Designing a minibinder for a PadR-like regulator

The target is a transcriptional regulator of the PadR-like family from Micromonospora.

Target sequence: MRITLDEPQVDLLAAVDAGNVHTDPRFTLPDFERVPGEPGHRRATQRLQPLKDYRLVELDPDTPPDRWGVRPYRLTGLGERVLAEAREQEAADRAGEAEPAASGPDR

Starting binder sequence: SLKLFKKYLKLLKKIFKKDPKFKKKILKVLKKNGGDAKKIKKLVKKYFKKHGIDDLNEFLALFKSDEEFVDFFYKLFDEMQ

This is the structural model for those sequences.
């Protein structure tokens, strides 16, 4: 029903949205995240599992696998909604910080 | 081919277990030099020769670029961690 993700999970969901998470079935732990500006990859298999369990991410059906079976992940429709809501909540929290306790109710 | 890739994947895992110095030297290059493909190829050549593996060129031909070659080792070490 309501899905609440912690900050690392939202970050991973955003990485999927950016096209930075893929599967490589040559390996037993097949899911990897490429972080822009960093060499190599980060392990993603265990971190990605809750997002898969919530059905927020899927292998991109519009991108054929390469010669090794490598395919990117993408957000599902639900994943897009959850990420958008998380970003809205983050923006609302930041706006509350940027507006310190108001000087009182002015009209 | 995938069959050939799996051959060398098994072989590298076996050599890393048998000769942990090779594993440590590759890991050092990945961490310190951002995965310098030339240094990794040099190490692979040395240790394939040490362990009687004649087919270095066959192994290297699996990869279309230095980037793909280095990425294989990053992923291999992530899996073996």
């Amino acid at each position: 029903m309501r899905i609440t993700l912690d900050e690392p999970q939202v970050d991973l969901l955003a990485a999927v949205d950016a096209g930075n998470v893929h599967t490589d079935p040559r390996f037993t732990l097949p899911d990897f995240e490429r972080v822009p500006g960093e060499p190599g990859h980060r392990r993603a298999t265990q971190r990605l599992q809750p997002l898969k369990d919530y059905r927020l991410v899927e292998l991109d059906p519009d991108t054929p696998p390469d010669r090794w079976g490598v395919r990117p992940y993408r957000l599902t429709g639900l994943g897009e909604r959850v990420l958008a809501e998380a970003r809205e909540q983050e923006a609302a929290d930041r706006a509350g910080e940027a507006e310190p306790a108001a000087s009182g109710p002015d009209r | 081919s995938l069959k050939l890739f799996k051959k060398y994947l098994k072989l590298l895992k076996k050599i890393f277990k048998k000769d942990p110095k090779f594993k440590k030297k590759i890991l050092k290059v990945l961490k310190k030099n951002g995965g310098d493909a030339k240094k990794i190829k040099k190490l692979v050549k040395k240790y394939f020769k040490k362990h009687g593996i004649d087919d270095l060129n066959e192994f290297l031909a699996l990869f279309k670029s230095d980037e793909e070659f280095v990425d294989f080792f990053y992923k291999l070490f992530d899996e073996m961690q």

All structures and effects on binding described here are computed predictions, not laboratory measurements.

Does D78→E, in the binder's helix 5, compromise predicted binding relative to the starting design?

Prediction: No, it's an improvement. Aspartate rests against the target's R43 alone. Glutamate, with the same charge and an extra methylene group, lies along H41, R42 and R43 and hydrogen bonds to the R43 backbone, so its added reach probably helps. Elsewhere, the backbone of binder Q81 gains a hydrogen bond to target R43, while binder E79 loses one to target T28. The mutation is carried forward.

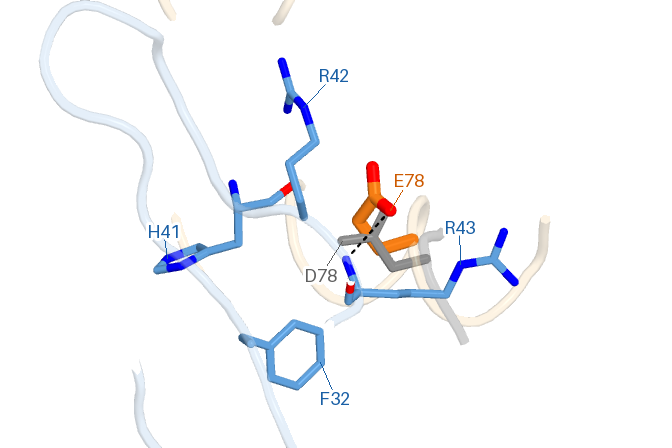
Binder D78→E, with the old side chain in gray, the new one in orange, and target F32, H41, R42 and R43 in blue. Each close-up shows one of several predicted models, with close polar atoms joined by dashes; the discussion ignores those that don't recur across predictions.

Following S1→V, at the binder's N-terminus, how does predicted binding compare with the best design so far?

Prediction: It binds worse. Serine only grazes the target's W68, and valine makes fuller contact with that ring. However, the hydrogen bond from binder Q81 to target R43 disappears. The local contacts do not explain the decline, and S1 stays.

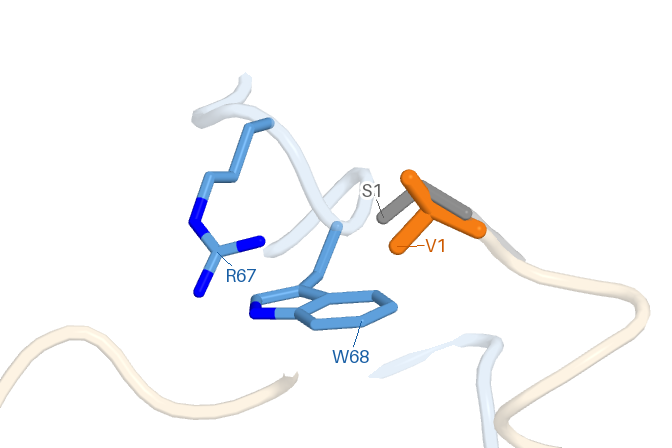
Binder S1→V with target R67 and W68.

What would you expect E79→T, in the binder's helix 5, to do to the strength of binding, if anything?

Prediction: Probably nothing. Glutamate touches the target's F27 and hydrogen bonds to the T28 backbone. The shorter threonine gives up that bond but touches both F27 and F32, so the polar loss and the nonpolar gain may cancel. The binder keeps E79.

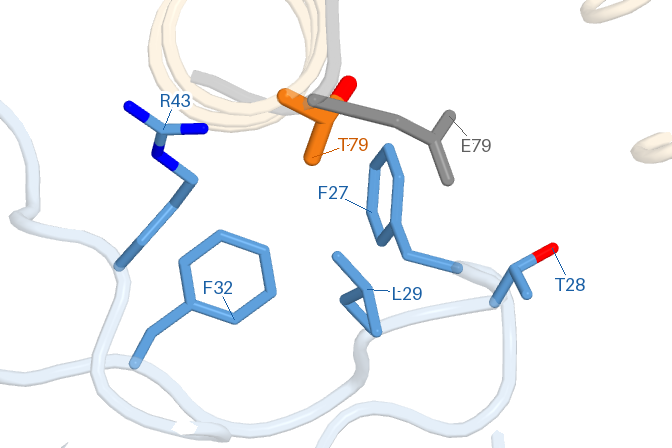
Binder E79→T with target F27, T28, L29, F32 and R43.

Would the design with L2→M, in the binder's helix 1, bind more weakly than the best design so far, or more strongly?

Prediction: More strongly, most likely. In the current complex, leucine leans on the target's R26, whereas methionine reaches both R26 and W68. Its unbranched, flexible chain may be better at spanning the two, and its sulfur is a good partner for an aromatic ring. M2 is carried forward.

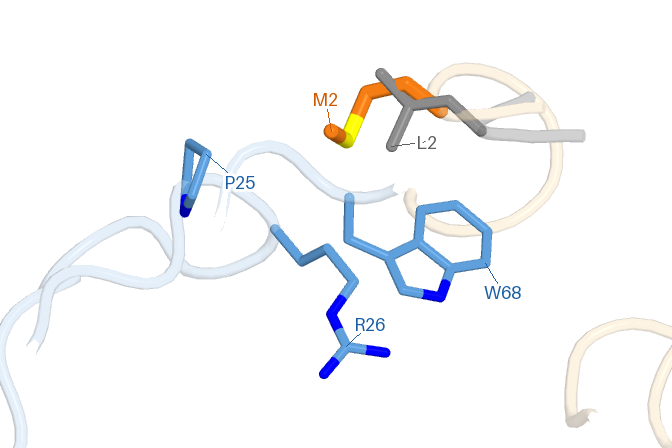
Binder L2→M with target P25, R26 and W68.

Does K6→Q, in the binder's helix 1, compromise predicted binding relative to the best design so far?

Prediction: No, it matches it. Lysine just brushes the target's P25 and R26, while glutamine forms a hydrogen bond to the R26 backbone. Such a bond may be worth little if it merely replaces bonds to water. K6 stays.

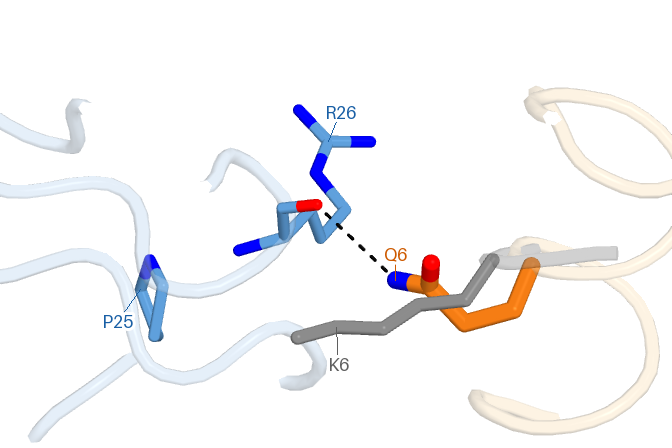
Binder K6→Q with target P25 and R26.

Following E78→D, which restores the starting residue in the binder's helix 5, how does the design compare with the best so far?

Prediction: It binds worse. Aspartate touches the target's F32 and R43, but gives up glutamate's contacts with H41 and R42 and its hydrogen bond to the R43 backbone. Since the charge is unchanged, this supports the idea that length matters here. E78 is retained.

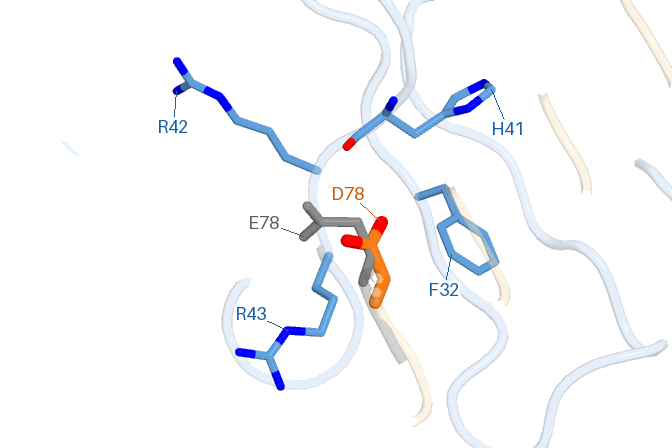
Binder E78→D with target F32, H41, R42 and R43.

What effect, if any, would you expect K75→N, in the binder's helix 5, to have on binding?

Prediction: Probably weaken it greatly. Lysine runs past the target's F27, F32 and H41, hydrogen bonds to H22 and forms a salt bridge with D24, despite the positive R26 nearby. With asparagine, the binder cannot be placed reliably on the target, so its new contacts are unknown. A short, polar amide plausibly suits neither the aromatic surroundings nor the distance to D24. K75 stays.

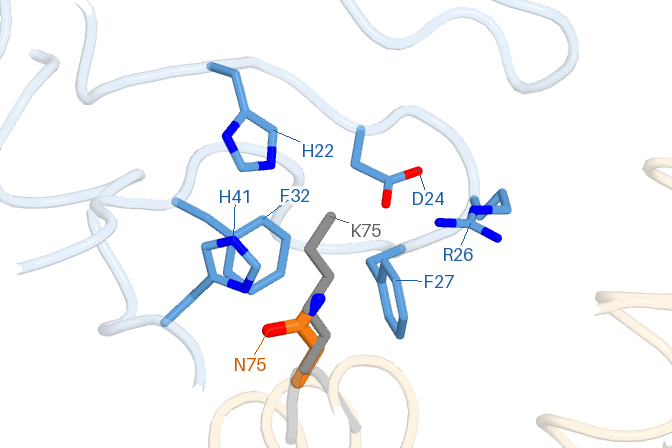
Binder K75→N with target H22, D24, R26, F27, F32 and H41.

Would the design with Y74→K, in the binder's helix 5, bind more weakly than the best design so far, or more strongly?

Prediction: More weakly, most likely. Tyrosine lies against P39 and G40 in a target loop. Lysine still touches both and adds a hydrogen bond to the P39 backbone, but a flexible chain may cover proline and glycine less well than a flat ring. Elsewhere, binder E78 gains contact with target F32, and binder F5 loses contact with target F27. Y74 is retained.

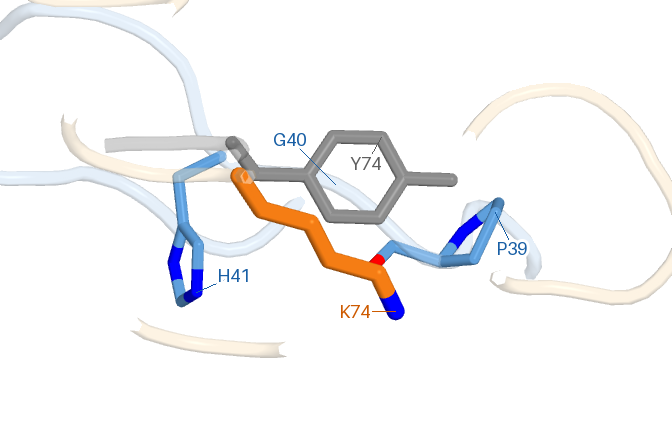
Binder Y74→K with target P39, G40 and H41.

Does E79→Q, in the binder's helix 5, compromise predicted binding relative to the best design so far?

Prediction: No, the two are about level. Here glutamate touches the target's F27 and hydrogen bonds to the backbone of T28 and L29. Glutamine keeps the L29 bond and sits against F27, L29 and F32. The negative charge therefore seems dispensable, but with nothing gained, E79 stays.

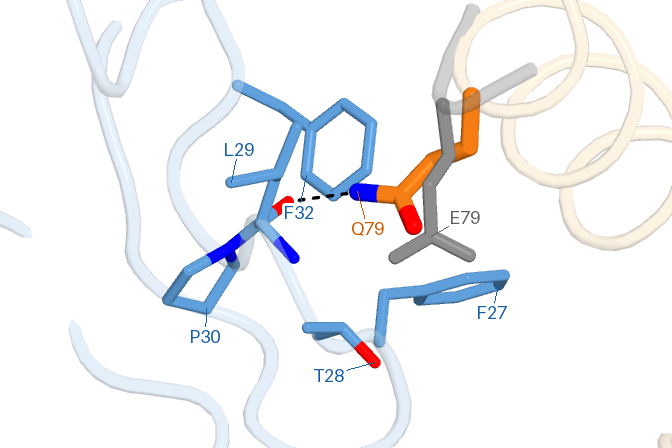
Binder E79→Q with target F27, T28, L29, P30 and F32.

Following Y74→S, in the binder's helix 5, how does predicted binding compare with the best design so far?

Prediction: It binds worse. Serine keeps tyrosine's contact with the target's G40 and hydrogen bonds to both the backbone and side chain of H41, but it no longer covers P39. Binder D71 also loses its own hydrogen bond to target H41. As with lysine, new polar bonds apparently fail to make up for the ring. Y74 stays.

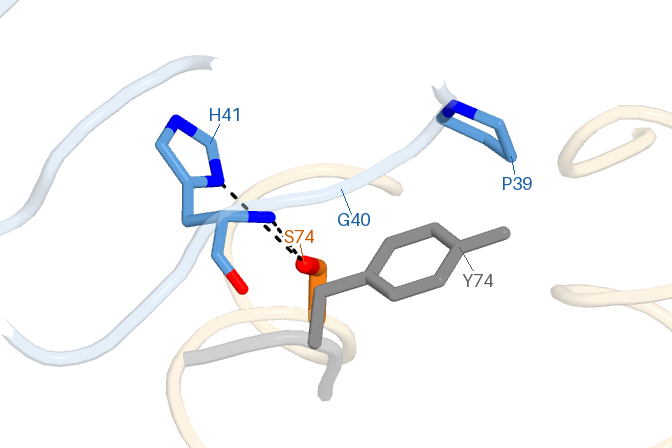
Binder Y74→S with target P39, G40 and H41.

What would you expect F5→M, in the binder's helix 1, to do to the strength of binding, if anything?

Prediction: Probably strengthen it. Phenylalanine contacts the target's R26, F27 and W68, while methionine keeps only R26 and W68. The contacts alone do not account for the gain, though a more pliable side chain may settle here more comfortably than a rigid ring. M5 is carried forward.

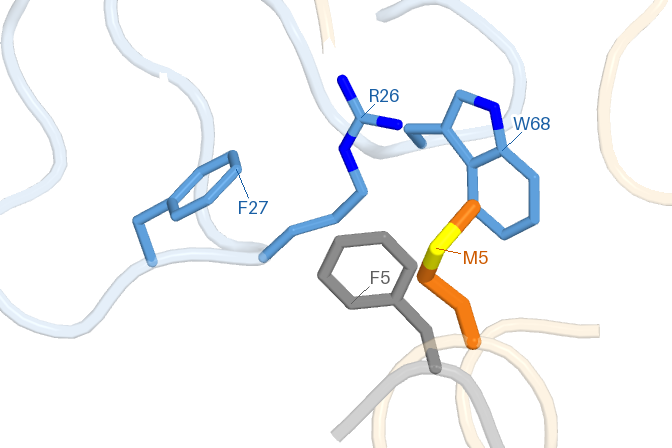
Binder F5→M with target R26, F27 and W68.

Would a binder combining V29→A in helix 2, K64→E in the loop before helix 5, and E79→Y in helix 5 bind more weakly than the best design so far, or more strongly?

Prediction: More strongly, most likely. Binder position 64 touches the target's R67 either way, but glutamate turns a meeting of positive charges into a salt bridge. Binder Y79 keeps the contact with target F27, adds L29, and hydrogen bonds to the backbone of L29 in place of T28. Binder position 29 has no lasting contact before or after, and binder E68 gains a hydrogen bond to target W68. The charge reversal is an appealing explanation, but no mutation here is tested alone, so none can take the credit. All three are carried forward.

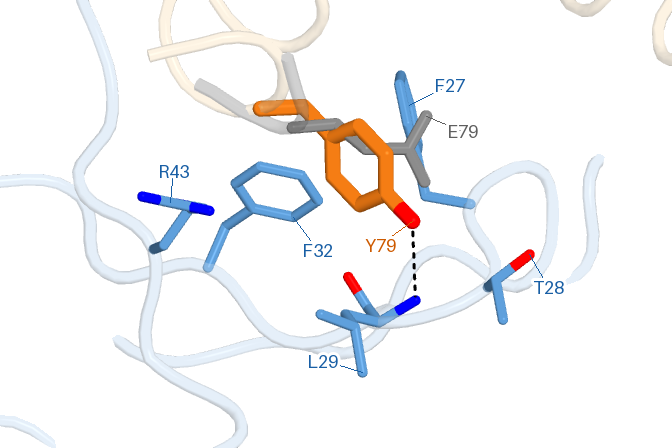
Binder E79→Y with target F27, T28, L29, F32 and R43.

Does D54→N, in a binder loop, compromise predicted binding relative to the best design so far?

Prediction: No, it matches it. Neither aspartate nor asparagine makes persistent contact with the target, which is probably why removing this charge matters so little. D54 stays.

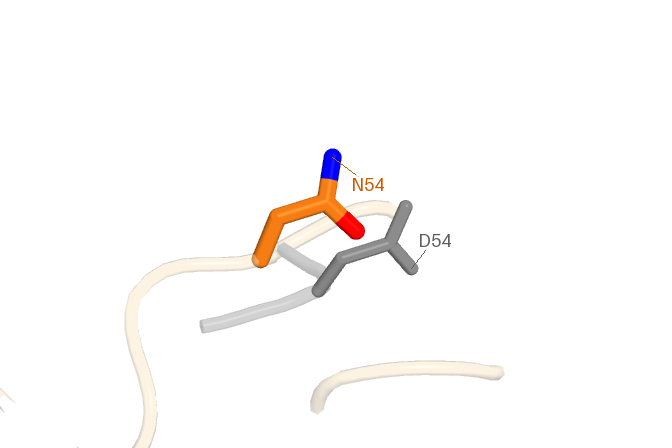
Binder D54→N, with no target residue near enough to be drawn.

Following K75→A, in the binder's helix 5, how does predicted binding compare with the best design so far?

Prediction: It binds worse. Alanine still touches the target's F27, F32 and H41, and binder Y79 picks up a contact with target F32. Gone are lysine's salt bridge to target D24 and hydrogen bond to H22, the likely source of the loss. The setback is milder than with asparagine, perhaps because a methyl group sits more easily among rings than an amide does. K75 is retained.

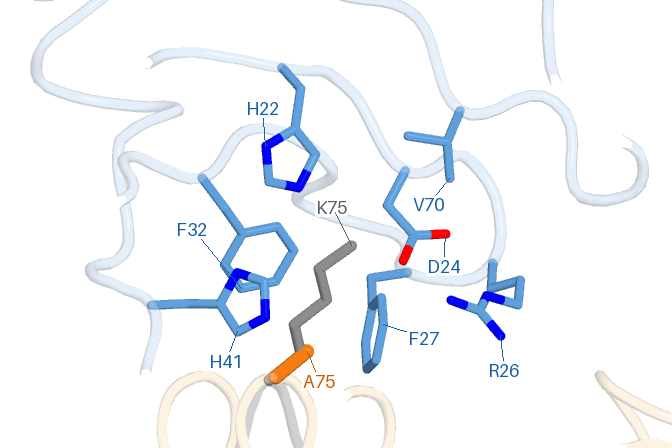
Binder K75→A with target H22, D24, R26, F27, F32, H41 and V70.

What effect, if any, would you expect K75→W, at the same binder position, to have on binding?

Prediction: Probably weaken it greatly. No dependable bound arrangement emerges, so there are no new contacts to inspect. Tryptophan cannot reproduce lysine's salt bridge with the target's D24, and its double ring is probably too bulky for the space among H22, F27, F32 and H41. K75 stays.

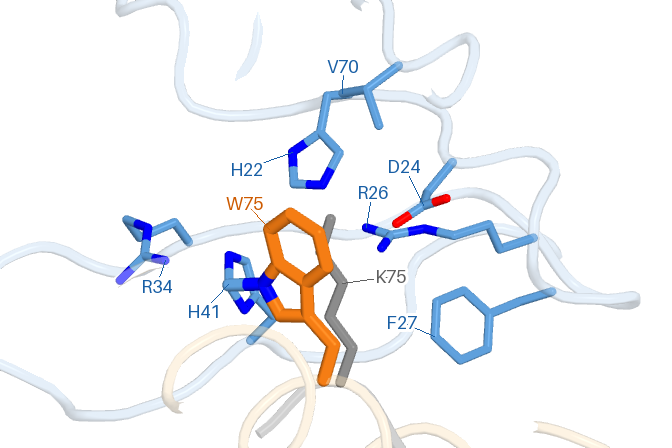
Binder K75→W with target H22, D24, R26, F27, R34, H41 and V70.

Would the design with D71→H, in the binder's helix 5, bind more weakly than the best design so far, or more strongly?

Prediction: More weakly, most likely. Aspartate forms a salt bridge with the target's R34 and a hydrogen bond with H41. Histidine touches P39 and H41 but makes neither bond, which suggests that this spot needs the carboxylate. Other losses may contribute: binder K6 parts from target R26, and binder E78 loses both its contact and its hydrogen bond with target R43. D71 is retained.

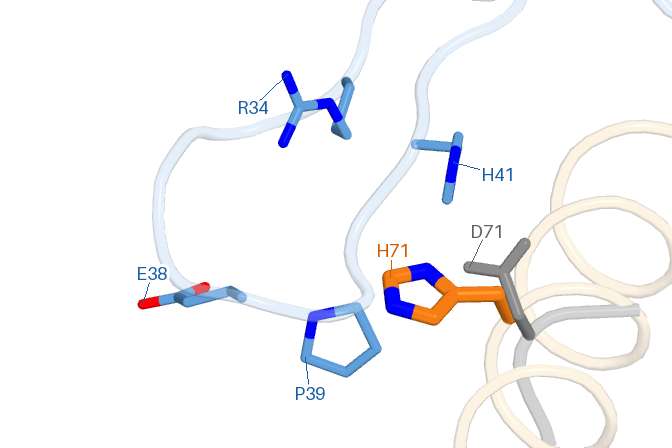
Binder D71→H with target R34, E38, P39 and H41.

Does K75→R, in the binder's helix 5, compromise predicted binding relative to the best design so far?

Prediction: Yes, severely. Arginine preserves lysine's bonds to the target's H22 and D24 and its aromatic neighbors, but its charge now lies near target R34 as well as R26. Binder F72 gains contact with target R26 as binder K6 loses it, and binder Y79 loses its hydrogen bond to target L29. Added repulsion and the broader guanidinium group may be responsible, although so large a drop is hard to read from such similar contacts. K75 stays.

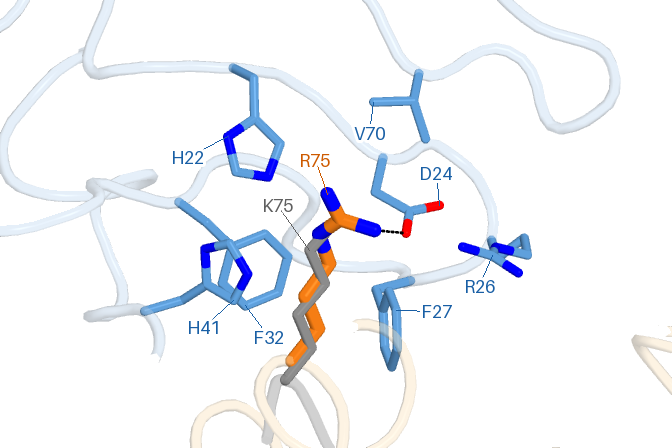
Binder K75→R with target H22, D24, R26, F27, F32, H41 and V70.

Following F63→I, in the loop after the binder's helix 4, how does predicted binding compare with the best design so far?

Prediction: It binds far worse. Phenylalanine only skims the target's R26 and R67, and isoleucine skims R67 alone. Binder Y79 also loses its hydrogen bond to the backbone of target L29. These small changes do not explain the size of the effect; the ring may instead support the binder's own shape. F63 is retained.

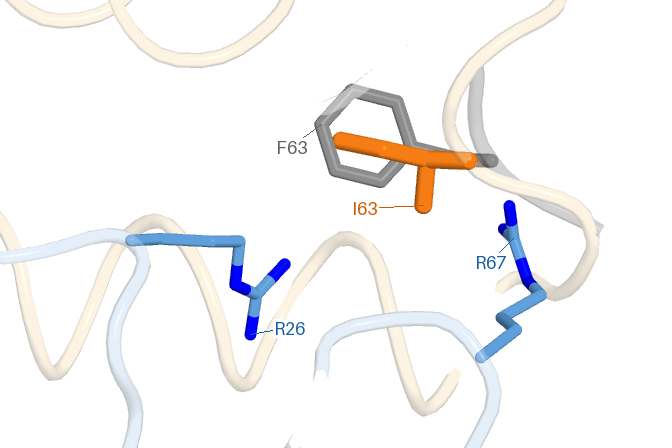
Binder F63→I with target R26 and R67.

What would you expect L62→F in the binder's helix 4, together with F72→R and K75→S in helix 5, to do to binding, if anything?

Prediction: Probably weaken it greatly. Beforehand, binder L62 touches target W68 and hydrogen bonds through its backbone to R67, binder F72 meets target F27, and binder K75 bonds to target H22 and D24. Afterward, the binder's placement is too uncertain to assign contacts. Losing lysine is a plausible cause given the other designs at position 75, but the three effects cannot be separated. None of these mutations is kept.

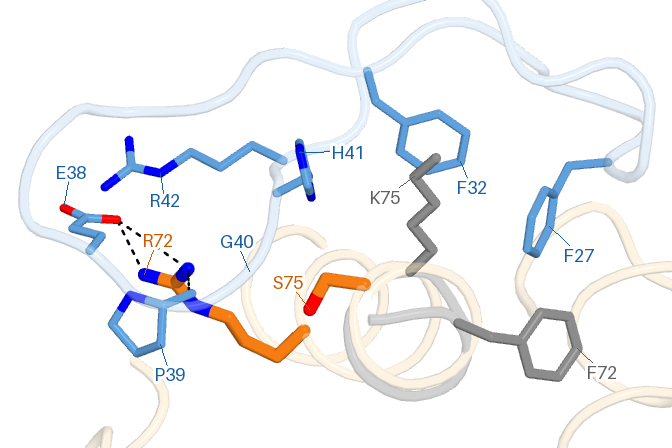
Binder K75→S and F72→R with target F27, F32, E38, P39, G40, H41 and R42.

The best design overall carries L2→M, F5→M, V29→A, K64→E, D78→E and E79→Y. It is predicted to bind far better than the starting design, and its interface is modeled with confidence.

Final binder sequence: SMKLMKKYLKLLKKIFKKDPKFKKKILKALKKNGGDAKKIKKLVKKYFKKHGIDDLNEFLALFESDEEFVDFFYKLFEYMQ

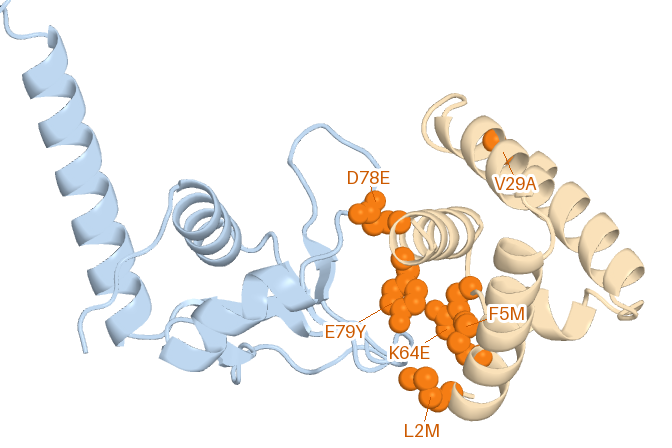
The whole final complex, with the target in pale blue, the binder in pale orange, and side chains that differ from the start as orange spheres.

The predictions favor an interface carried mainly by the binder's helix 5. The clearest preference is lysine at 75, whose slender chain passes the target's aromatic rings to reach H22 and D24. Around it, they favor aspartate at 71 for target R34 and H41, a tyrosine ring at 74 over target P39 and G40, and glutamate at 78, long enough to reach the backbone of target R43. Binder F72 and L76 supply nonpolar contact with target F27, while position 79 accepts several kinds of side chain.

Beyond that helix, the predictions favor methionines at binder positions 2 and 5 against target R26 and W68, and keeping phenylalanine at 63. Binder E64 and E68 complement target R67, although E64 is supported only as part of a combination. The changes to avoid, on these predictions, are replacing binder K75 even with arginine, trading D71 for histidine, shortening E78, putting valine at 1 or isoleucine at 63, and giving up the Y74 ring for extra hydrogen bonds.